Side-chain replacements in a minibinder against a Silvimonas isomerase

We start with a 92-residue minibinder, modelled with its beta sheet lying against loops and short helical stretches of the target, 5-carboxymethyl-2-hydroxymuconate isomerase from Silvimonas. Nothing here rests on measurement; every structure and outcome is predicted.

The target: MPNVTLQYTANLAHQFDPAALLARVHQAFADTGEFAMADVKGRAFQIDTFQVGLNEAPEKSFVHVTVATMTTRSAELKQRLGKAIVAVLQDTFRSQFDEITCQLRVEIVPIDPAFYFAG

The starting binder: MEELIEELKRIAEEEKERFKKMSEEEKRALMRKIAEEIAEKFGLEAEEEERIVRLKVPEGVIVISVPNPNKKGSINFFVFRRGGPSTFVAAV

Predicted complex (target, then binder):
């Protein structure tokens, strides 16, 4: 069951709507036609303590979306989904933020079905 | 910092209409010109990297940027304060 985690650095607070961004990320799942959308759960976290690289750089920021999904999902589906979510992040941030100051990343991580439990 | 922010807002308003007609190279040249003028006026250290110029201030860093040409964008002025959220100042 897909778990979506959106993390963003505090210096991006007030420059976007996290709930609206999650909705767009969830729409990327819906657009694939491969997910029961009631099972896709998103959450957002502001990161108050962070570092990019070796030195203090107040102008550095990042947004990181982690998608945890079952290992049984095809590589093709995961590639399409990851690219779609990257595009959502680009549409949200690139009109105001350059890649030098704001890194956008999407990571898909495996869930082993044997150790995932529903209540 | 307030005087600097007001100067950036003034420049943004002055250049708004002309900027819409500029090529990517002209936009970068304008970015450099604005950064140079502000750095001189306020005695700031400026550092250019690709599509941005950083102006170092005690409160943090001011970034003047021309975003990626693959997206519609403008010259943006942001203040990145130490320990706080960024503040959008203006766009051209």
């Amino acid at each position: 069951m897909p778990n979506v985690t959106l993390q963003y650095t505090a210096n991006l607070a007030h420059q976007f709507d996290p709930a609206a961004l999650l909705a767009r990320v969830h729409q990327a799942f819906a657009d694939t036609g491969e997910f029961a959308m009631a099972d896709v759960k998103g959450r957002a976290f502001q990161i108050d303590t962070f570092q990019v690289g070796l030195n203090e750089a107040p102008e550095k920021s990042f947004v990181h979306v982690t998608v945890a999904t079952m290992t049984t999902r095809s590589a093709e589906l995961k590639q399409r989904l990851g690219k779609a979510i990257v595009a959502v992040l680009q549409d949200t941030f690139r009109s105001q933020f350059d890649e030098i100051t704001c890194q956008l990343r999407v990571e898909i991580v495996p869930i082993d079905p044997a150790f995932y439990f529903a209540g | 910092m307030e005087e600097l922010i007001e100067e950036l807002k003034r420049i943004a308003e002055e250049e708004k209409e002309r900027f819409k007609k500029m090529s990517e190279e002209e936009k970068r040249a304008l970015m450099r010109k604005i950064a140079e003028e502000i750095a001189e006026k306020f005695g700031l250290e400026a550092e250019e990297e690709e599509r941005i110029v950083r102006l170092k201030v005690p409160e943090g860093v001011i970034v003047i940027s021309v975003p990626n040409p693959n997206k519609k964008g403008s010259i943006n002025f942001f203040v990145f304060r130490r320990g706080g959220p960024s503040t959008f100042v203006a766009a051209v």

The binder's Phe78 and Phe80 meet target Phe97. On the neighbouring strand, Val61 and Val63 rest against the target loop carrying Pro58 and Glu59. Binder Arg54 and Arg82 form salt bridges with target Glu59 and Glu56, respectively, while binder Ser86 hydrogen bonds to target Asn11 and Gln15. Each candidate alters the best binder so far, the working design, and is judged against it.

1. Phe80 to Arg has a likely negative outlook for predicted binding. On the fourth strand, the phenylalanine sits among target Asn11, Pro58, Glu59 and Phe97; with arginine, the binder cannot be placed reliably. This partly nonpolar site probably suits a ring better than a flexible, charged chain. We keep Phe80.

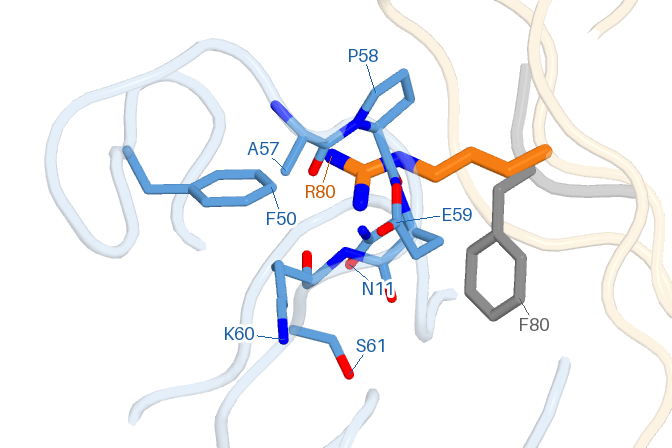
Phe80 to Arg, overlaid on the earlier pose near target Asn11, Pro58 and Glu59, with the old side chain gray, the new orange and target residues blue. The close-ups each come from a single predicted structure, whose polar contacts are dashed; a bond that most other predictions lack is treated as absent in the text.

2. As far as binding the target goes, Ile52 to Val is predicted to be beneficial. This second-strand residue keeps its contact with target Asp98 but lets go of target Ile100, as does binder Glu50. Valine suits a strand, though the lost contacts don't explain the gain. Val52 enters the working design.

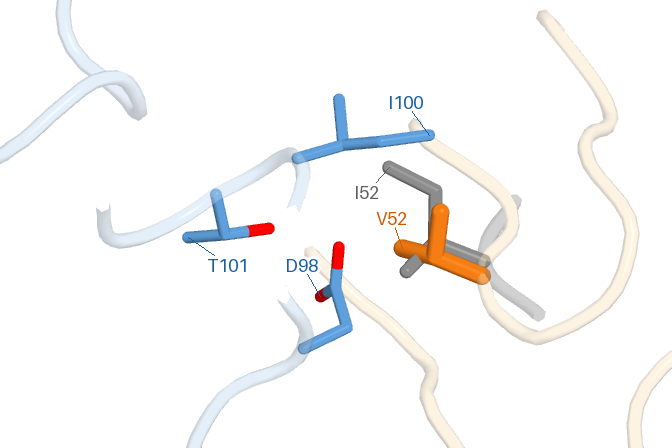
Ile52 to Val, beside target Asp98, Ile100 and Thr101.

3. I'd call Ser65 to Leu with Phe78 to Trp a heavy loser for predicted binding. Ser65 only grazes target Gln96 and Asp98, while Phe78 lies against target Gln15, Gln96 and Phe97. With both enlarged, no dependable pose emerges. Crowding is plausible, but we can't tell at which position, and we take neither.

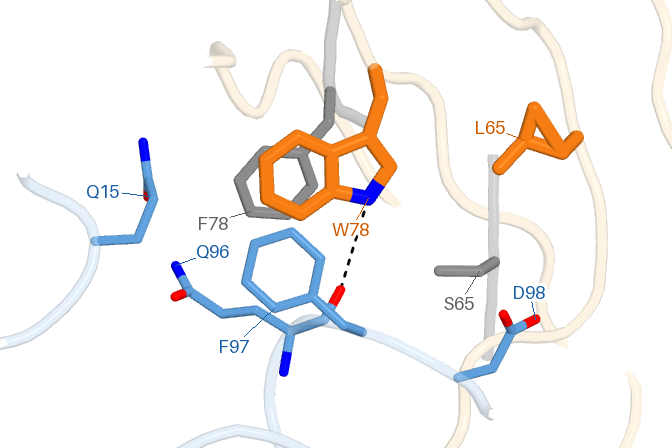
Ser65 to Leu and Phe78 to Trp, with target Gln15, Gln96, Phe97 and Asp98.

4. For Ser86 to Ala, the computed binding outlook is positive. This loop residue gives up its hydroxyl's hydrogen bonds to target Asn11 and Gln15, but its backbone stays bonded to both, and alanine rests against Gln15. The backbone bonds seem to be the ones that matter. We carry Ala86 forward.

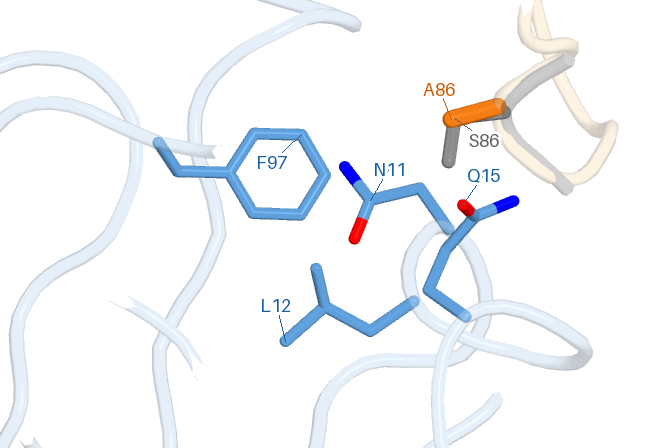
Ser86 to Ala, near target Asn11 and Gln15.

5. For modelled binding, Lys9 to Arg with Phe78 to Leu is detrimental. Position 9, in the first helix, has no lasting target contact either way. Leu78 keeps target Phe97 but loses Gln96; binder Pro67 leaves target Ser95, and binder Ser65 gains target Asp98. I suspect the missing ring, though the pair doesn't isolate it. Both are dropped.

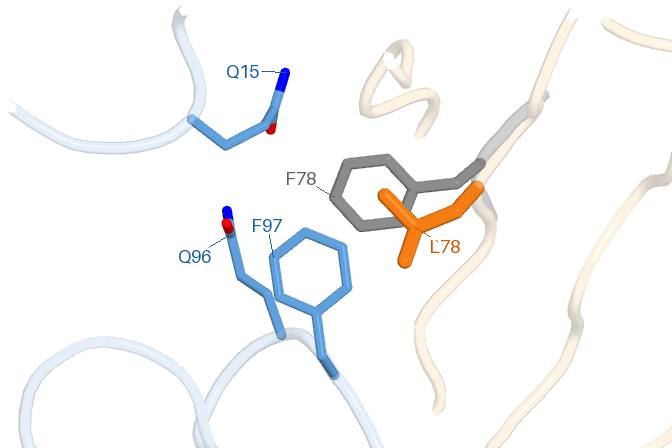
Phe78 to Leu, facing target Gln15, Gln96 and Phe97.

6. I'd call Asn68 to Lys a predicted loser for binding. The loop asparagine touches target Arg94 and hydrogen bonds to target Glu99. Lysine makes a salt bridge with Glu99 but brings its positive charge close to Arg94, which may outweigh the attraction. Binder Pro67 again loses target Ser95. Asn68 stays.

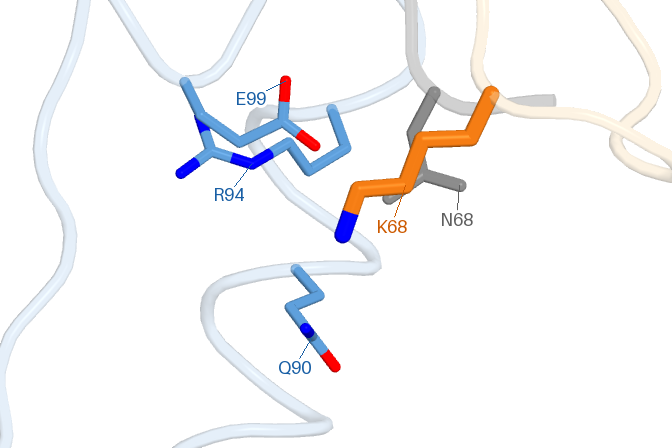
Asn68 to Lys, alongside target Arg94 and Glu99.

7. Val63 to His has a strongly negative outlook for computed binding. From the third strand, valine nestles against target Glu59; with histidine, we get no trustworthy placement. The larger, polar ring may not fit between the sheet and the target loop, so we retain valine.

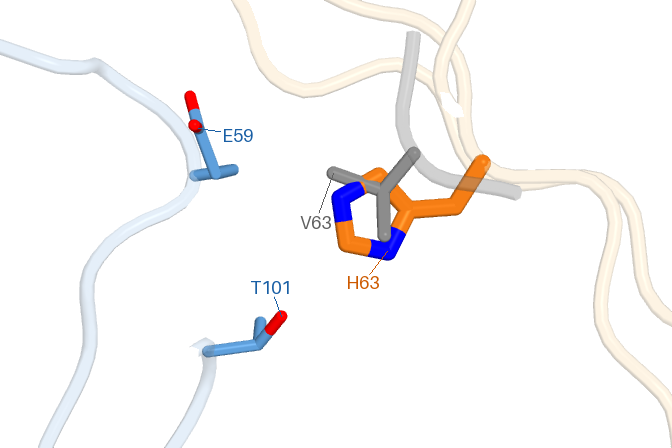
Val63 to His, with target Glu59 and Thr101.

8. As far as predicted binding goes, Phe78 to Leu with Thr87 to Asp is highly detrimental. Leucine again holds target Phe97 and loses Gln96. Thr87 has no consistent target contact, and aspartate merely brushes target Gln15. This pair fares worse than the earlier one containing Leu78, hinting at an added cost from aspartate that the contacts don't explain. Neither is kept.

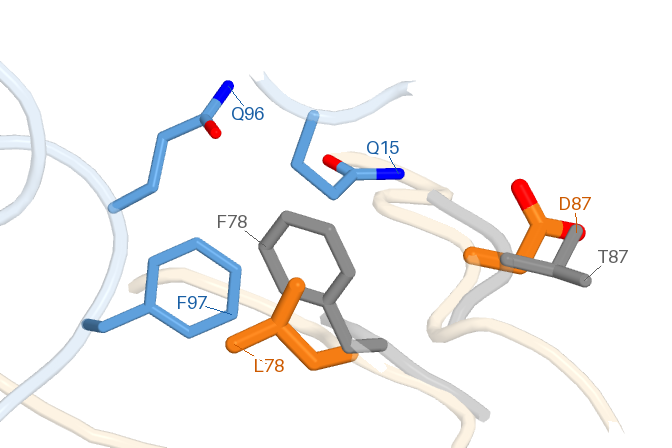
Phe78 to Leu and Thr87 to Asp, near target Gln15, Gln96 and Phe97.

9. I'd call Pro67 to Val a winner for modelled binding. Proline touches target Ser95 and Gln96; valine keeps Ser95 and trades Gln96 for Phe97, while binder Ser65 settles against target Asp98. The gain may come from the nonpolar partner, or from valine's better fit to strand geometry. Val67 joins the working design.

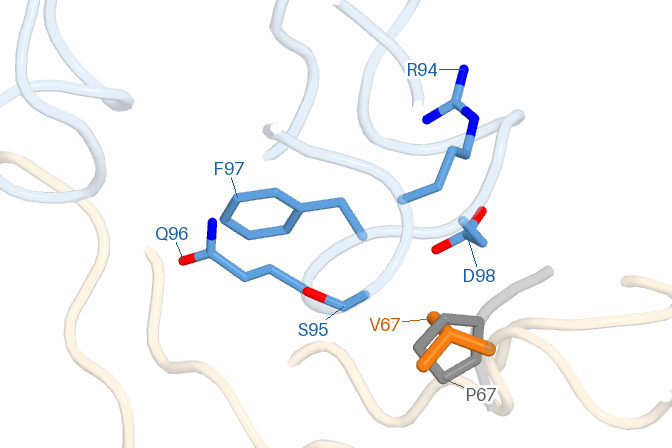
Pro67 to Val, beside target Ser95, Gln96 and Phe97.

10. For Arg82 to Ile, the predicted binding outlook is negative. The loop arginine pairs with target Glu56 and lies along target Pro58. Isoleucine loses the salt bridge and hardly reaches the proline. New contacts, from binder Glu49 to target Ile100 and binder Pro85 to target Asn11, apparently don't compensate. Arg82 remains.

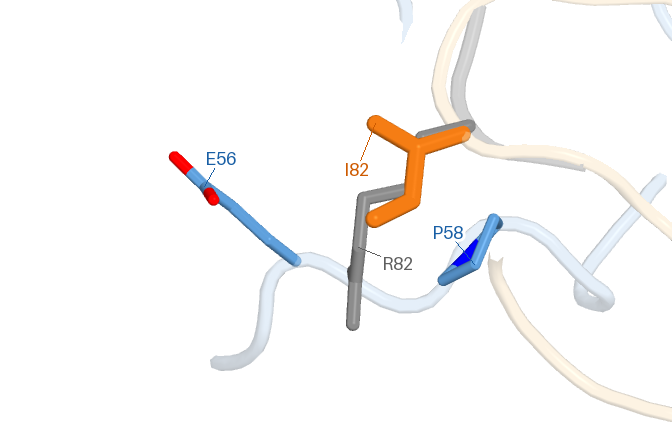
Arg82 to Ile, with target Glu56 and Pro58.

11. Where binding is concerned, Arg51 to Asp with Ser65 to Asn is expected to be beneficial. Position 51 gives up a salt bridge with target Glu99 and only skims target Asp98, and binder Pro85 loses target Ala13. Asn65 keeps serine's contact with Asp98, adding hydrogen bonds to it and to the backbone of target Gln96. Those bonds could explain the gain, but neither replacement is tested alone. Both go forward.

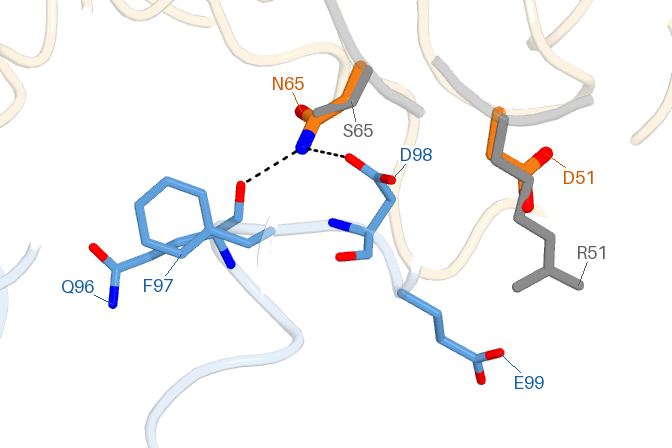
Arg51 to Asp and Ser65 to Asn, near target Gln96, Asp98 and Glu99.

12. I'd call Arg54 to Leu a loser by a wide margin for computed binding. On the second strand, arginine leans on target Glu59 and forms a salt bridge with it, despite the like charge of target Lys60 nearby. Leucine leaves the pose uncertain, suggesting that the charge pair helps position the sheet. We keep Arg54.

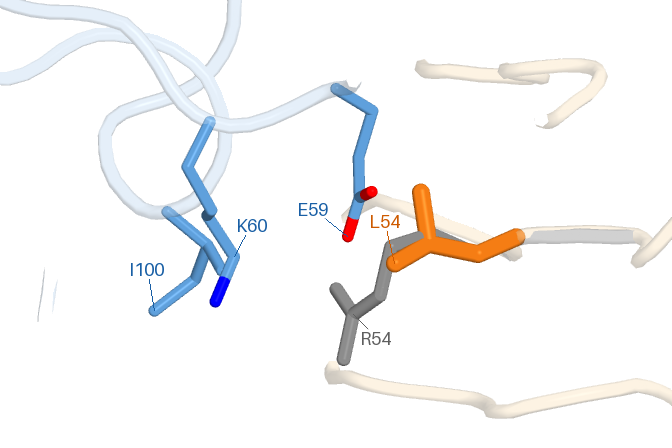
Arg54 to Leu, overlaid on the earlier pose by target Glu59 and Lys60.

13. Ala86 to Phe has a sharply negative outlook for modelled binding. Alanine's backbone bonds to target Asn11 and Gln15, whereas phenylalanine yields no convincing complex. A loop held this close to the target probably has little room for a ring. Alanine stays.

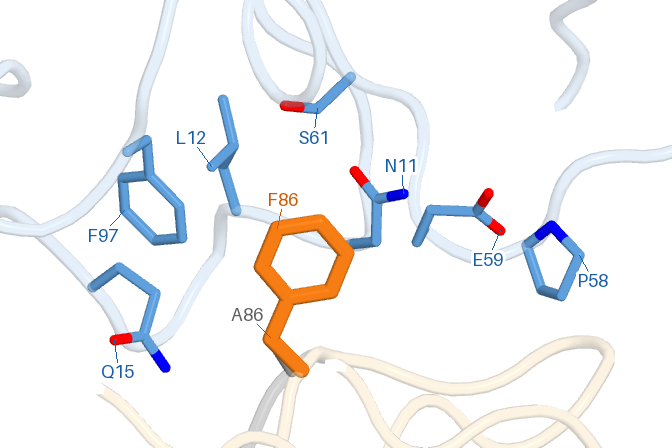
Ala86 to Phe, among target Asn11, Gln15 and Phe97.

14. For predicted binding, Val52 to Ala with Phe80 to Ala is severely detrimental. In the working design, Val52 touches target Asp98 and Ile100, and Phe80 reaches target Asn11, Pro58, Glu59, Phe97 and Thr101. The candidate sits differently, with Ala52 just grazing target Glu59 and Ala80 target Glu56. Lost packing is the likely cause, though we can't divide the blame. We discard both.

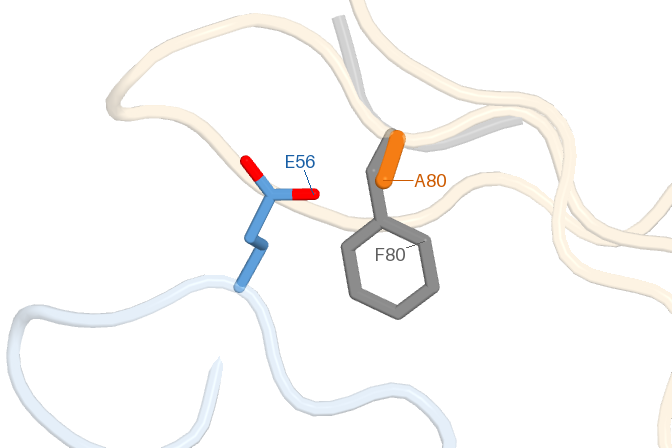
Phe80 to Ala near target Glu56, with the old binder overlaid on the new pose.

15. I'd call Val67 to Tyr with Phe80 to His a major loser for expected binding. Both existing residues touch target Phe97, and with both changed, the binder finds no reliable position. Tyrosine may be too bulky, histidine too polar, or both. The working design is unchanged.

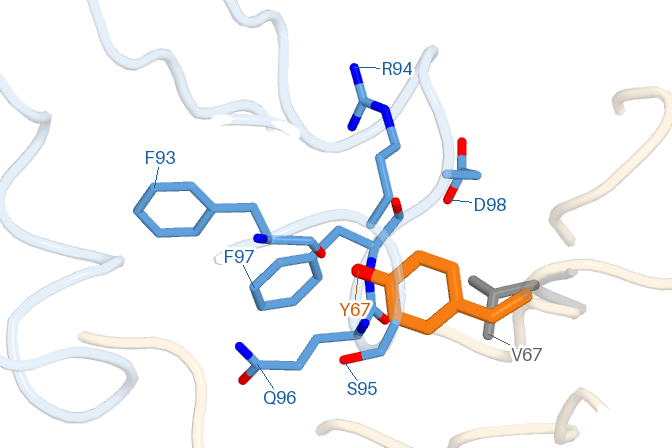
Val67 to Tyr, overlaid on the earlier pose beside target Ser95 and Phe97.

16. For Val61 to Ser, the computed binding outlook is strongly negative. Valine, on the third strand, covers target Pro58 and Glu59. Serine instead hydrogen bonds to target Glu56, in a different pose. That bond seems a poor exchange for nonpolar contact with the proline, and we keep valine.

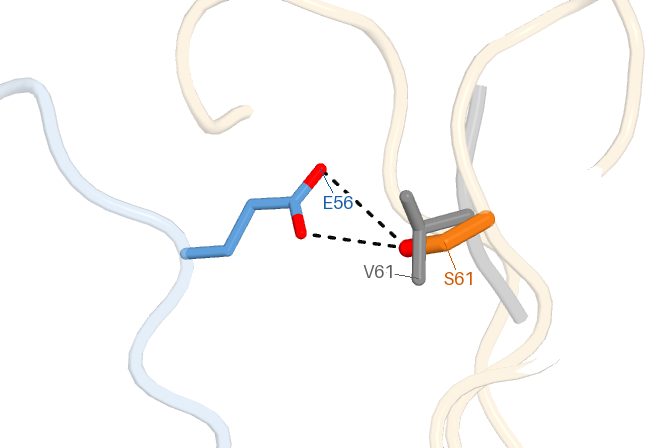
Val61 to Ser near target Glu56, with the old binder overlaid on the new pose.

17. As far as binding goes, Ala86 to Leu is predicted to be very detrimental. Leucine keeps the backbone bond to target Asn11 and touches target Gln15 and Phe97, but the bond to Gln15 disappears. Binder Phe80 also loses Phe97, and binder Asn76 loses its hydrogen bond to the backbone of target Ser95. The extra bulk appears to displace better contacts, so Ala86 remains.

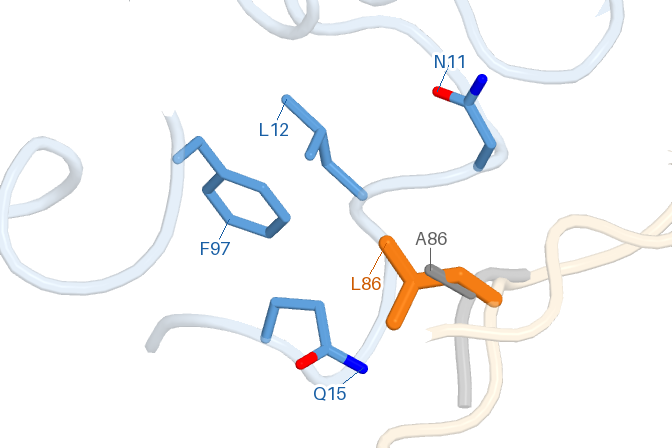
Ala86 to Leu, with target Asn11, Gln15 and Phe97.

18. I'd call Val61 to Tyr a big loser for modelled binding. Where valine fits against target Pro58 and Glu59, tyrosine gives no credible pose. Taken with serine, this suggests the site tolerates neither a small polar group nor a large ring. We set it aside.

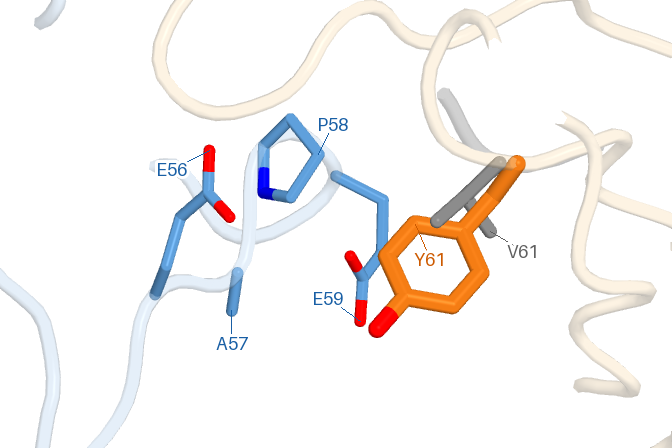
Val61 to Tyr, beside target Glu56, Pro58 and Glu59.

19. Val61 to Glu has a deeply negative outlook for predicted binding. Valine's contact with target Pro58 and Glu59 gives way to an uncertain placement. Glutamate would bring negative charge toward an already acidic loop and, like serine and tyrosine, lacks valine's compact nonpolar shape. Val61 stays.

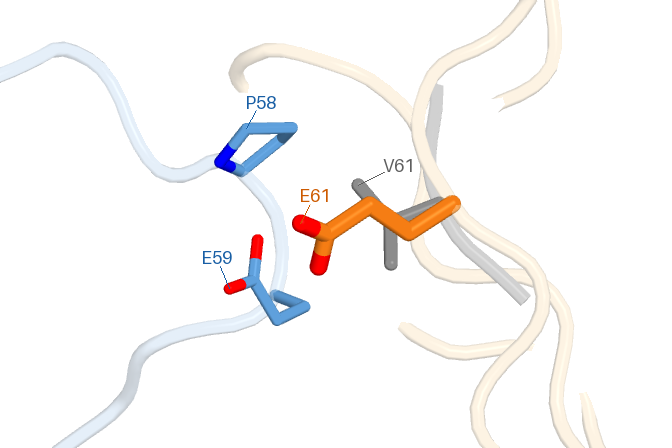
Val61 to Glu, facing target Pro58 and Glu59.

The best design overall is candidate 11, carrying Arg51 to Asp, Ile52 to Val, Ser65 to Asn, Pro67 to Val and Ser86 to Ala. Its interface is modelled with confidence, and its predicted binding is far better than the starting design's.

Its sequence: MEELIEELKRIAEEEKERFKKMSEEEKRALMRKIAEEIAEKFGLEAEEEEDVVRLKVPEGVIVINVVNPNKKGSINFFVFRRGGPATFVAAV

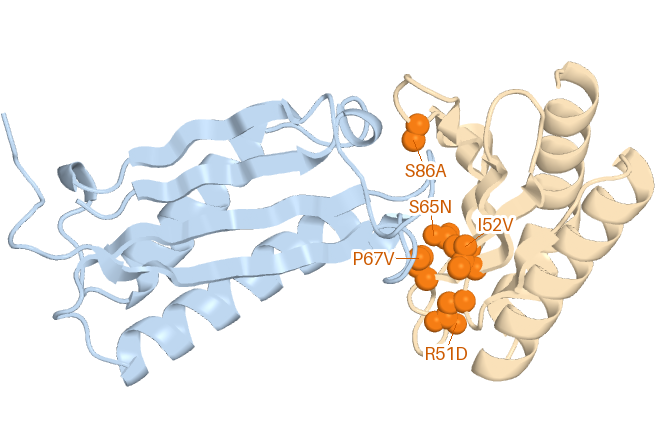
The whole final complex, with the target pale blue, the binder pale orange and side chains that differ from the start as orange spheres.

So what does this target want? Around its Phe97, the predictions favor nonpolar binder residues: phenylalanine at 80, valine at 67 and probably phenylalanine at 78, which is only ever changed in pairs. Against the target loop from Glu56 to Glu59, they favor compact valines at binder positions 61 and 63, flanked by salt-bridging arginines at 54 and 82. Near target Asp98, they favor binder Val52 and the pairing of Asp51 with a hydrogen-bonding Asn65. At binder position 86, they favor alanine, which leaves the bonding to the backbone.

On the binder, the predictions argue against bulk at 61, 63 or 86, polar or charged groups at 61 or 80, nonpolar substitutes for the two arginines, and lysine at 68 beside target Arg94. A new contact alone is a poor guide, since several candidates gain one and still fall behind in predicted binding.